The target is the Ppx/GppA phosphatase C-terminal domain-containing protein from a Chloroflexota bacterium.

Target sequence: MSSSDRDSSVSALLAQIRVEQPDEDHAQRCAAYASTLFDGLAGPMGLDPSDRDIAIVAAYLHDVGYTRGGRDHHRKSFDVIRELSLPLGRPDDRILAALAARYHGVTAPSIEHAGFQDLDFDDQRRVRRLVGIVRLAAALDASHLGLVESVTVDQTSGALTIVAHASEEPAIERDRLRTAAASLRTLAGLDLRTDVVVAQ

Starting nanobody (VHH), numbered straight along the chain: EVQLAESGGGLVEPGGSLRLSCAASGRTFSNAPMGWGRQAPGKQRELVATISSNGGENYVDSVKGRFTISRDNAKNTVYLQMNSLKPEDTAVYYCNALYPRGSISFERSWGQGTQVTVSS

The predicted pose of the binder on its target:
């Protein structure tokens, strides 16, 4: 799939979602990053092409819980996403998106959590990997300032590197990207490197 | 293409207030996150505040509680209300818009700037 085809798919997907966002442009940036991250990481993670829209939707909606008050937006995002009509292929895909959004912070998926405890082993694996993509996407705009203009996933000699391309030093994003990437060892069995390139 | 025109800068005493305005023309204003950056003497330009297309506000820590960004989409205008000004806020203030370059990358456009000077 060409870069232009991916671009059209993301825009068309998001246009079908009717929800008030606390920051619509942050949500759209995170969806765009999730698209690129999925395309570069899905193979190494063992995710199927059918998971792509789940990752994009989860990234788009990850902060939607803020519309219900300021505390515990992660749990509130889970609750909101479960209530939405989403442009996903199967009814269960909504639950996977909701869980991926719930865990985008530092809280790990737990068998004590509603929704996650009810998944079979394969879907729990899918959720952990989707969480990884959403964490990386959210990290790339953690300041909400749009400092990161684009992301690439480089693979050289078997090493995977997430490269953020920024217009000025994105100190918050640099730190959050490193932390999110480190969590992929536990979530997905991946050793990810990170780099930030700042335009002169 | 978008054209951005800032106004409202000037000289003010510490503790004072100024309100900056930025008129946008060319592209649809209501589709773009807008913001303000500043460039102090001898420093690189830095973002200080952004406002999303649907009104979500974001600030750097150094201006939180003192600066308020707002937008009027009907007038294609974005504002920065600056209160409790400090000498450290002295800079040329630039309006900006962040537009998609394709759907997976983004590019920021900047205005010409307006000088804000805070001194006793």
């Amino acid at each position: 799939m060409s870069s232009s085809d991916r671009d059209s798919s993301v825009s068309a997907l998001l246009a079908q979602i009717r929800v008030e966002q606390p920051d619509e442009d942050h949500a759209q940036r995170c969806a765009a990053y999730a698209s690129t991250l999925f395309d570069g990481l899905a193979g190494p993670m063992g995710l199927d092409p059918s998971d792509r829209d789940i990752a994009i939707v989860a990234a788009y909606l990850h902060d939607v819980g803020y519309t219900r008050g300021g505390r515990d937006h992660h749990r509130k995002s889970f609750d909101v996403i479960r209530e939405l009509s989403l442009p996903l292929g199967r009814p269960d895909d909504r639950i996977l998106a909701a869980l991926a959004a719930r865990y985008h912070g530092v809280t790990a998926p737990s068998i004590e959590h509603a929704g996650f405890q009810d998944l079979d082993f394969d879907d729990q694996r899918r959720v952990r990997r989707l969480v990884g993509i959403v964490r990386l996407a959210a990290a790339l705009d953690a300041s909400h300032l749009g400092l990161v203009e684009s992301v690439t996933v480089d693979q050289t000699s078997g090493a995977l590197t997430i490269v953020a391309h920024a217009s000025e030093e994105p100190a918050i994003e640099r730190d959050r990207l490193r932390t999110a990437a480190a969590s992929l060892r536990t979530l997905a069995g991946l050793d990810l490197r990170t780099d930030v390139v700042v335009a002169q | 293409e978008v054209q951005l025109a800032e106004s409202g800068g000037g000289l003010v005493e510490p503790g004072g207030s100024l309100r900056l305005s930025c008129a946008a023309s060319g592209r649809t204003f209501s589709n773009a996150p807008m913001g303000w950056g500043r460039q102090a003497p001898g420093k690189q330009r830095e973002l200080v505040a952004t406002i999303s297309s649907n009104g979500g506000e974001n600030y750097v820590d150094s201006v939180k509680g003192r600066f308020t960004i707002s937008r009027d989409n009907a007038k294609n205008t974005v504002y920065l209300q600056m209160n409790s000004l400090k000498p450290e806020d002295t800079a040329v203030y630039y309006c900006n818009a962040l537009y998609p370059r394709g759907s997976i990358s983004f590019e920021r456009s900047w205005g010409q700037g307006t000088q804000v000077t805070v001194s006793s």

Both the structures and the effects on binding described here are computed, and nothing has been tested in the lab.

The first design makes two swaps, S53N in CDR2 and F106R in CDR3. In the starting nanobody, which is the first template, S53 hydrogen-bonds to the target's D25 through both its backbone and its side chain. F106 packs against the target's R29 and A32 and pairs backbone to backbone with E149. The double swap scores far below the template, which stays as it is. The model gives no dependable placement for either new side chain. One likely problem is that F106R sets a positive charge where the ring sat beside R29, though the pair can't be separated.

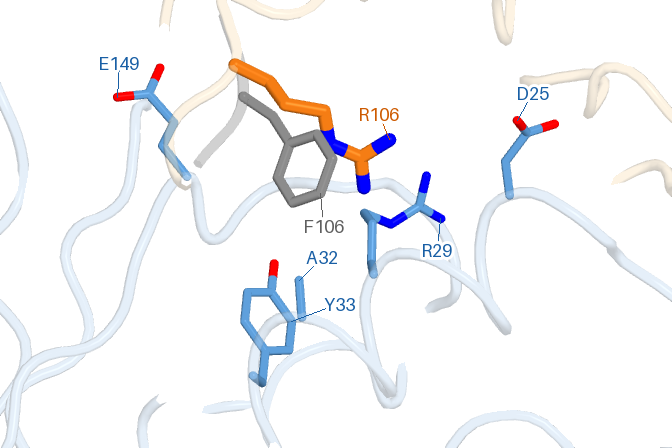
Close-up of F106R laid onto the earlier pose, with the old side chain in gray, the new one in orange and the target's D25, R29, A32, Y33 and E149 in blue. Dashes in these pictures mark polar contacts in a single prediction; the text goes by what most predictions agree on, which may be fewer bonds.

Next come T50S in CDR2 and L98W in CDR3. T50 packs on the target's L145, and L98 packs on R29. Predicted affinity falls by a large margin, so the template is unchanged. With no trustworthy pose, there are no new contacts to read. Serine has less surface to offer L145 and tryptophan is much bulkier than leucine, so either swap, or both, could be responsible.

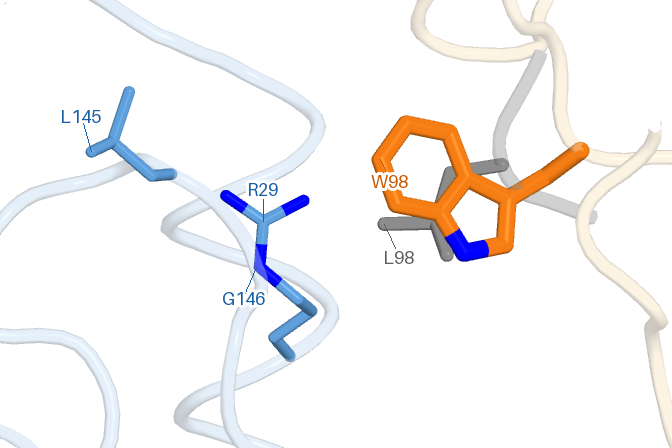
Close-up of L98W laid onto the earlier pose, with the target's R29, L145 and G146.

The third design is a single swap in CDR3, G102N. G102 only grazes the target's D7. The design comes out far behind in the prediction, and the template holds. The modeled interface isn't reliable enough to show what N102 does. Asparagine adds a side chain where there was none, so crowding or a change in the loop is possible, but the contacts don't settle it.

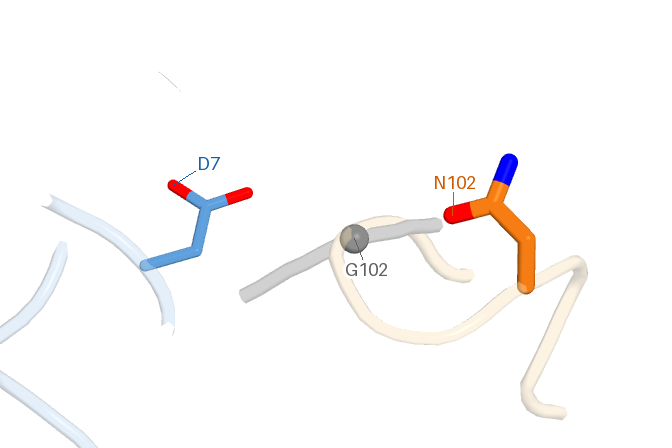
Close-up of G102N laid onto the earlier pose, with the target's D7.

I104S and F106V go in together, both in CDR3. I104 makes light contact with a spread of target residues: S3, R6, D7, A32, T36, E149 and S150. F106 has the packing and backbone pairing already described. This design is predicted to bind much worse, and the template stays. No confident contacts come back for either position. Both swaps shrink a hydrophobic side chain, which probably leaves less to bury, but the loss can't be assigned to one of them.

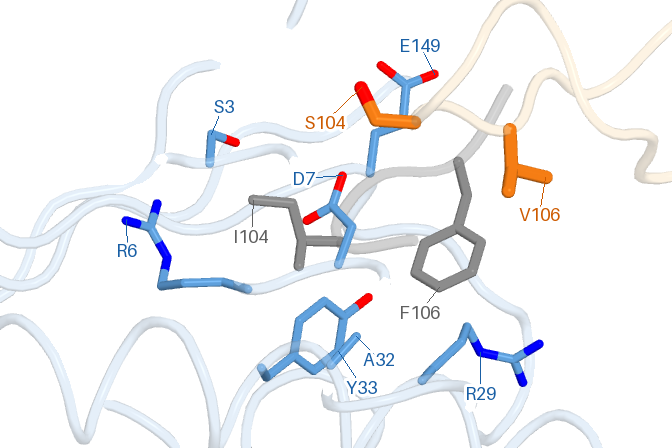
Close-up of F106V and I104S laid onto the earlier pose, with the target's S3, R6, D7, R29, A32, Y33 and E149.

F106M tests position 106 alone, replacing the ring that rests on the target's R29 and A32 with a flexible, unbranched chain. Predicted affinity decreases sharply, and the template is kept. The placement is again too uncertain to list contacts. Since methionine is also hydrophobic, greasiness alone doesn't seem to be enough here; the flat aromatic shape may matter.

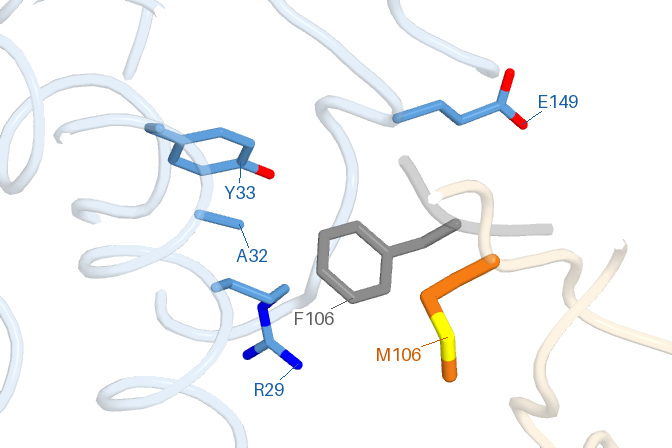
Close-up of F106M laid onto the earlier pose, with the target's R29, A32, Y33 and E149.

Now S52Q in CDR2 is paired with F106W in CDR3. S52 packs on the target's D25, and F106 is the same ring on R29 and A32. The design scores below the template, which carries on unchanged. Neither new side chain has a pose worth interpreting. Tryptophan keeps the aromatic character but is larger than phenylalanine, and glutamine is larger than serine, so a poor fit at either place is plausible.

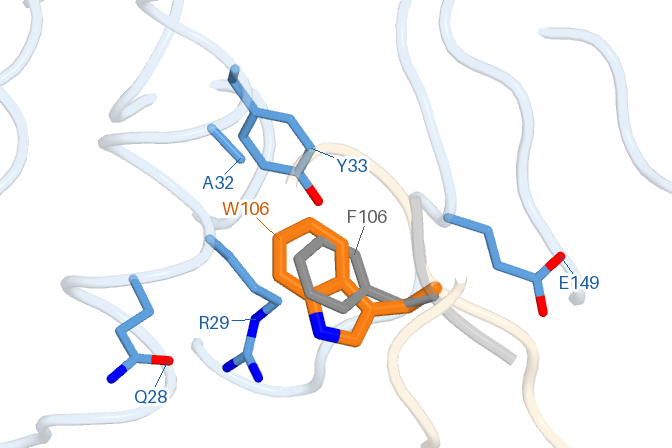
Close-up of F106W, with the target's Q28, R29, A32, Y33 and E149.

F106D puts a short, negatively charged side chain at position 106 in place of the phenylalanine. It comes out behind in the prediction, so the template remains. No firm contacts are modeled for D106. Aspartate can't replace the ring's hydrophobic packing, which probably outweighs any attraction to nearby R29. Why this drop is smaller than methionine's is not something the contacts explain.

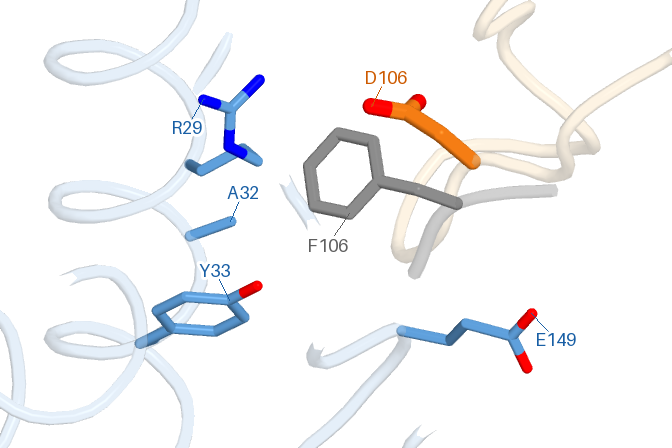
Close-up of F106D laid onto the earlier pose, with the target's R29, A32, Y33 and E149.

S52D changes CDR2 alone, at the small serine that packs on the target's D25. Predicted affinity falls a long way, and the template stands. The model doesn't commit to a position for D52. The likely reason is charge: the swap adds a negative side chain to a spot facing D25, with D23 and E24 close by on the target.

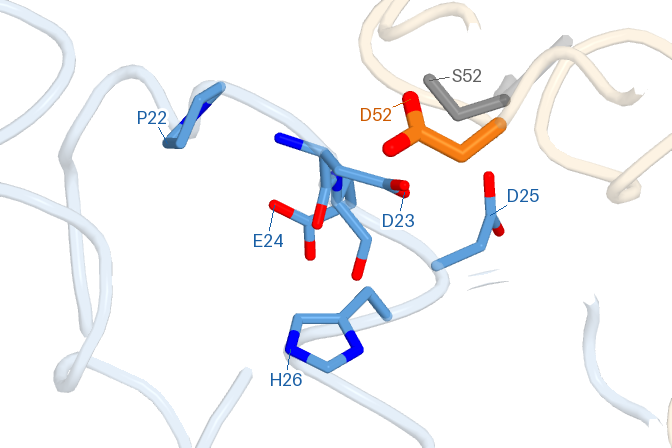
Close-up of S52D laid onto the earlier pose, with the target's P22, D23, E24, D25 and H26.

S53T is one position along in CDR2, where S53 hydrogen-bonds to the target's D25 through its backbone and its side chain. The design is predicted to bind better and becomes the new template. T53 keeps both hydrogen bonds and also packs on D25. Threonine has serine's hydroxyl plus a methyl group, and that extra bit of surface probably accounts for the added packing.

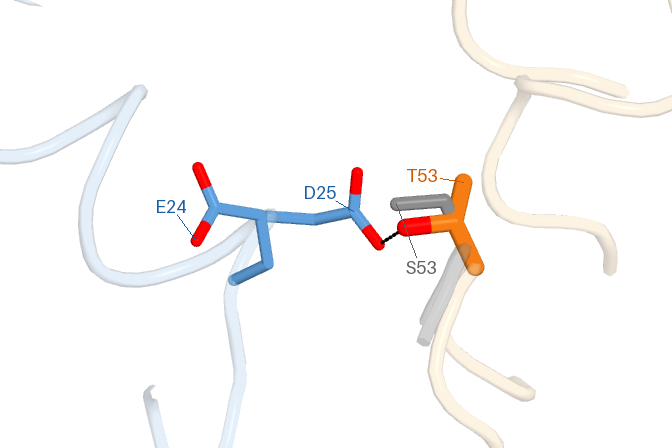
Close-up of S53T, with the target's E24 and D25.

Building on T53, the next design combines G56A in CDR2 with G102N in CDR3. Neither glycine has a steady contact with the target in this template. The pair scores far above the template and is carried forward. A56 now packs on the target's D23, while N102 still has no steady contact. Elsewhere, F106 gains packing on Y33 and L98 loses its packing on R29. Alanine's methyl plausibly helps by reaching D23, but the two swaps aren't separated. Nor do the contacts show why G102N does well in this company after failing alone on the original background.

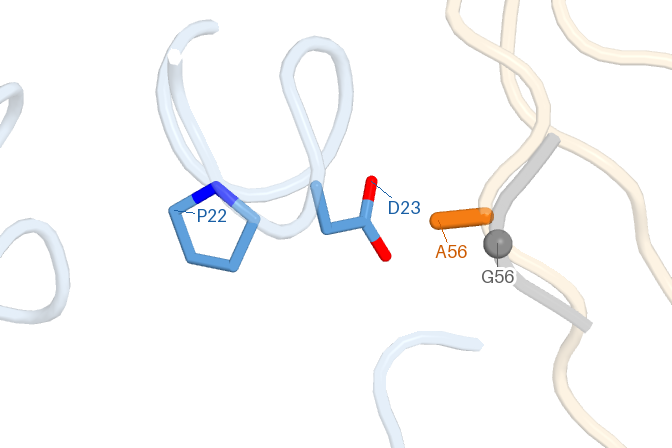
Close-up of G56A, with the target's P22 and D23.

Two arginines come next, T50R and T53R, both in CDR2. T50 packs on the target's L145, and T53 packs on D25 and hydrogen-bonds to it through backbone and side chain. Together they score below the template, so both threonines stay. The lower score comes despite new contacts: R50 forms a salt bridge with D23, its side chain hydrogen-bonds to the backbone of H144, and it packs on H144 and L145. R53 forms a salt bridge with D25, keeps the backbone hydrogen bond and packs on E24 and D25. L47 picks up E168, and L98 picks up R29 and G146. On the other side, N58 loses its hydrogen bond to D23, F106 loses Y33, and R50 lies near the like-charged R29. That repulsion may be part of the cost, but the contacts don't fully explain the result.

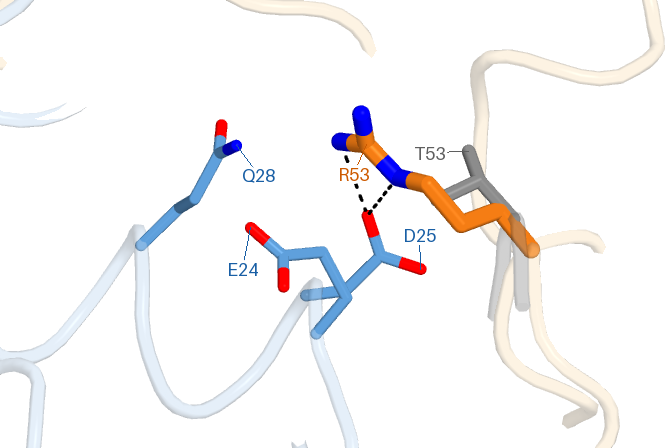
Close-up of T53R, with the target's E24, D25 and Q28.

L98H is a single CDR3 swap. In the current template, L98 just brushes the target's R29 and G146. The prediction puts the design far behind, and the template keeps its leucine. H98 has no pose that can be relied on. Histidine is more polar than leucine, so it may be a poorer match for a spot where a hydrophobic side chain rests.

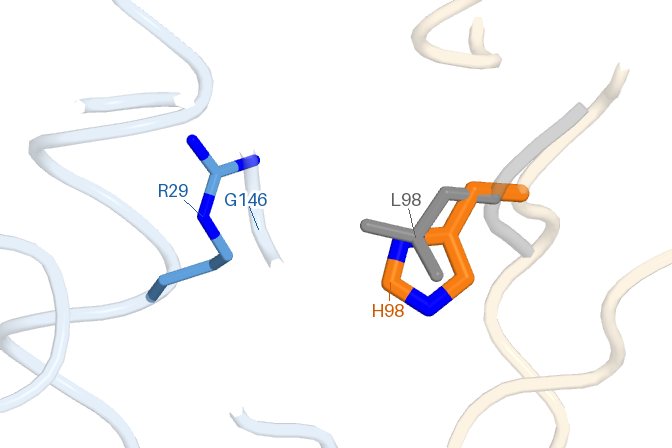
Close-up of L98H laid onto the earlier pose, with the target's R29 and G146.

I104L, also in CDR3, trades one hydrophobic side chain for another of the same size but different branching. I104 has light contact with the target's D7, A32, S35, T36 and E149. Predicted affinity drops heavily, and the template is retained. There is no settled pose for L104. With size and hydrophobicity so closely matched, the shape of the side chain is the likeliest culprit.

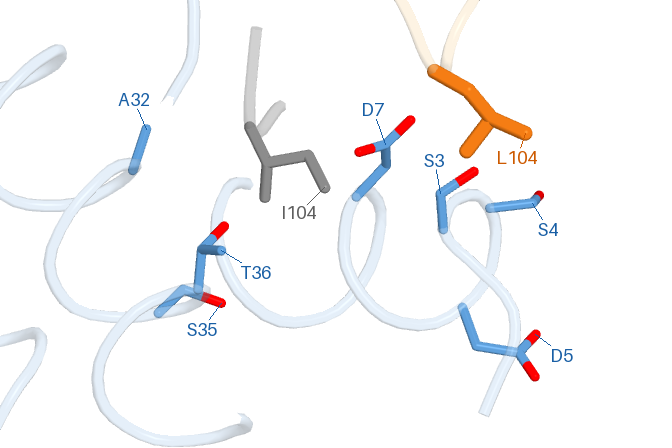
Close-up of I104L laid onto the earlier pose, with the target's S3, S4, D5, D7, A32, S35 and T36.

I104P tries proline at the same position, against the same light contacts. This design is predicted to bind far worse, and I104 stays in the template. Again the model offers no reliable contacts. Proline is rigid and has no backbone NH, so it may disturb the loop as well as removing isoleucine's side chain.

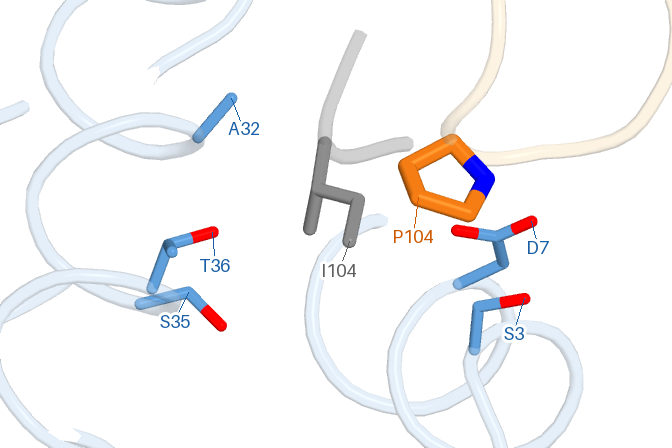
Close-up of I104P laid onto the earlier pose, with the target's S3, D7, A32, S35 and T36.

P33Q moves to CDR1, where P33 packs on the target's D25. The design comes out ahead in the prediction and becomes the template. Q33 still packs on D25, and its side chain adds hydrogen bonds to R29 and to the backbone of L145. N54 gains packing on D23, L98 on G146 and S103 on V10, while F106 loses Y33 and R108 loses its hydrogen bond to the backbone of L145. The simplest reading is that glutamine's amide can hydrogen-bond where proline's side chain cannot.

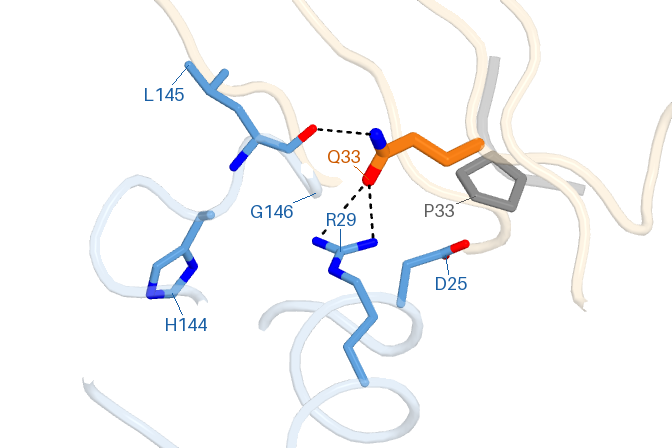
Close-up of P33Q, with the target's D25, R29, H144, L145 and G146.

R108L is a CDR3 swap. R108 forms a salt bridge with the target's E149, and its side chain hydrogen-bonds to the backbone of G146. Predicted affinity decreases by a wide margin, so the arginine stays. L108 has only faint contact with E149 and S167, and packing is also lost between N54 and D23 and between F106 and E149. Leucine has no charge to pair with E149, which is probably the main loss.

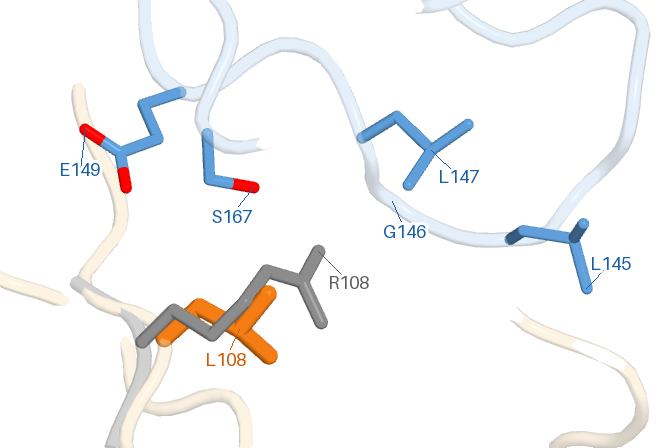
Close-up of R108L, with the target's L145, G146, L147, E149 and S167.

Q33Y returns to CDR1, replacing the glutamine that packs on the target's D25 and hydrogen-bonds to R29 and the backbone of L145. The design scores far below the template, which is unchanged. Y33 gets no believable placement. Tyrosine is bulkier and lacks the amide, so it probably can't reproduce glutamine's set of contacts.

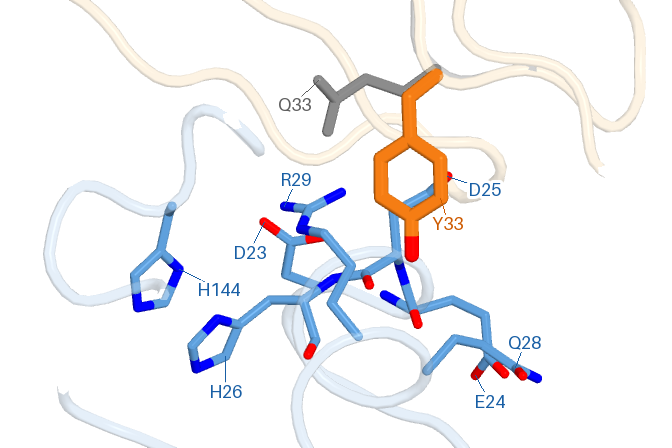
Close-up of Q33Y laid onto the earlier pose, with the target's D23, E24, D25, H26, Q28, R29 and H144.

The best design overall is therefore the template carrying S53T, G56A, G102N and P33Q, predicted to bind far better than the starting nanobody.

Final sequence: EVQLAESGGGLVEPGGSLRLSCAASGRTFSNAQMGWGRQAPGKQRELVATISTNGAENYVDSVKGRFTISRDNAKNTVYLQMNSLKPEDTAVYYCNALYPRNSISFERSWGQGTQVTVSS

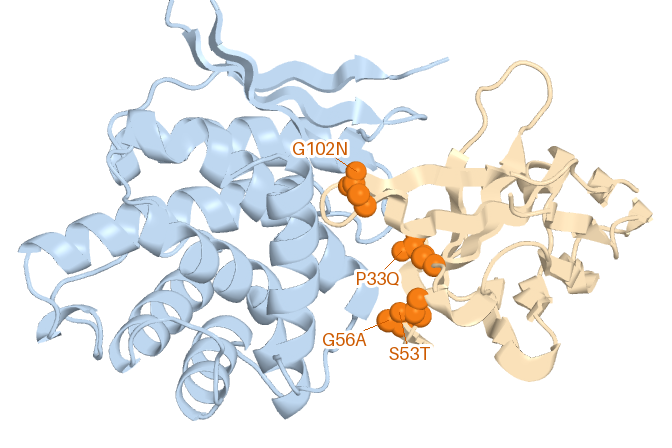
The whole final complex, with the target in pale blue, the binder in pale orange and the side chains that differ from the start as orange spheres.

So what does this target want from a binder? The predictions favor small, neutral CDR2 side chains against its acidic stretch, D23 to D25. Threonine at 53 is the clearest case, gaining packing while keeping its hydrogen bonds. Serine at 52 is best left alone, since aspartate there fares very badly. Alanine at 56 looks useful, but it was only tried together with N102, and N102 failed on the original background, so treat that one as dependent on context. Adding arginines at 50 and 53 together doesn't pay, even with new salt bridges to the acids.

At position 33, a side chain that can hydrogen-bond to R29 and the L145 backbone is favored, and glutamine does better than proline or tyrosine. In CDR3, keep phenylalanine at 106 on R29 and A32: methionine and aspartate both lose on their own, and arginine, valine and tryptophan lose in pairs. Keep isoleucine at 104, where even leucine fails, and leucine at 98, where histidine fails. Keep arginine at 108 for the salt bridge with E149. The main things to avoid are extra negative charge facing D25, and swaps at the CDR3 contact positions that match only the general character of the original side chain.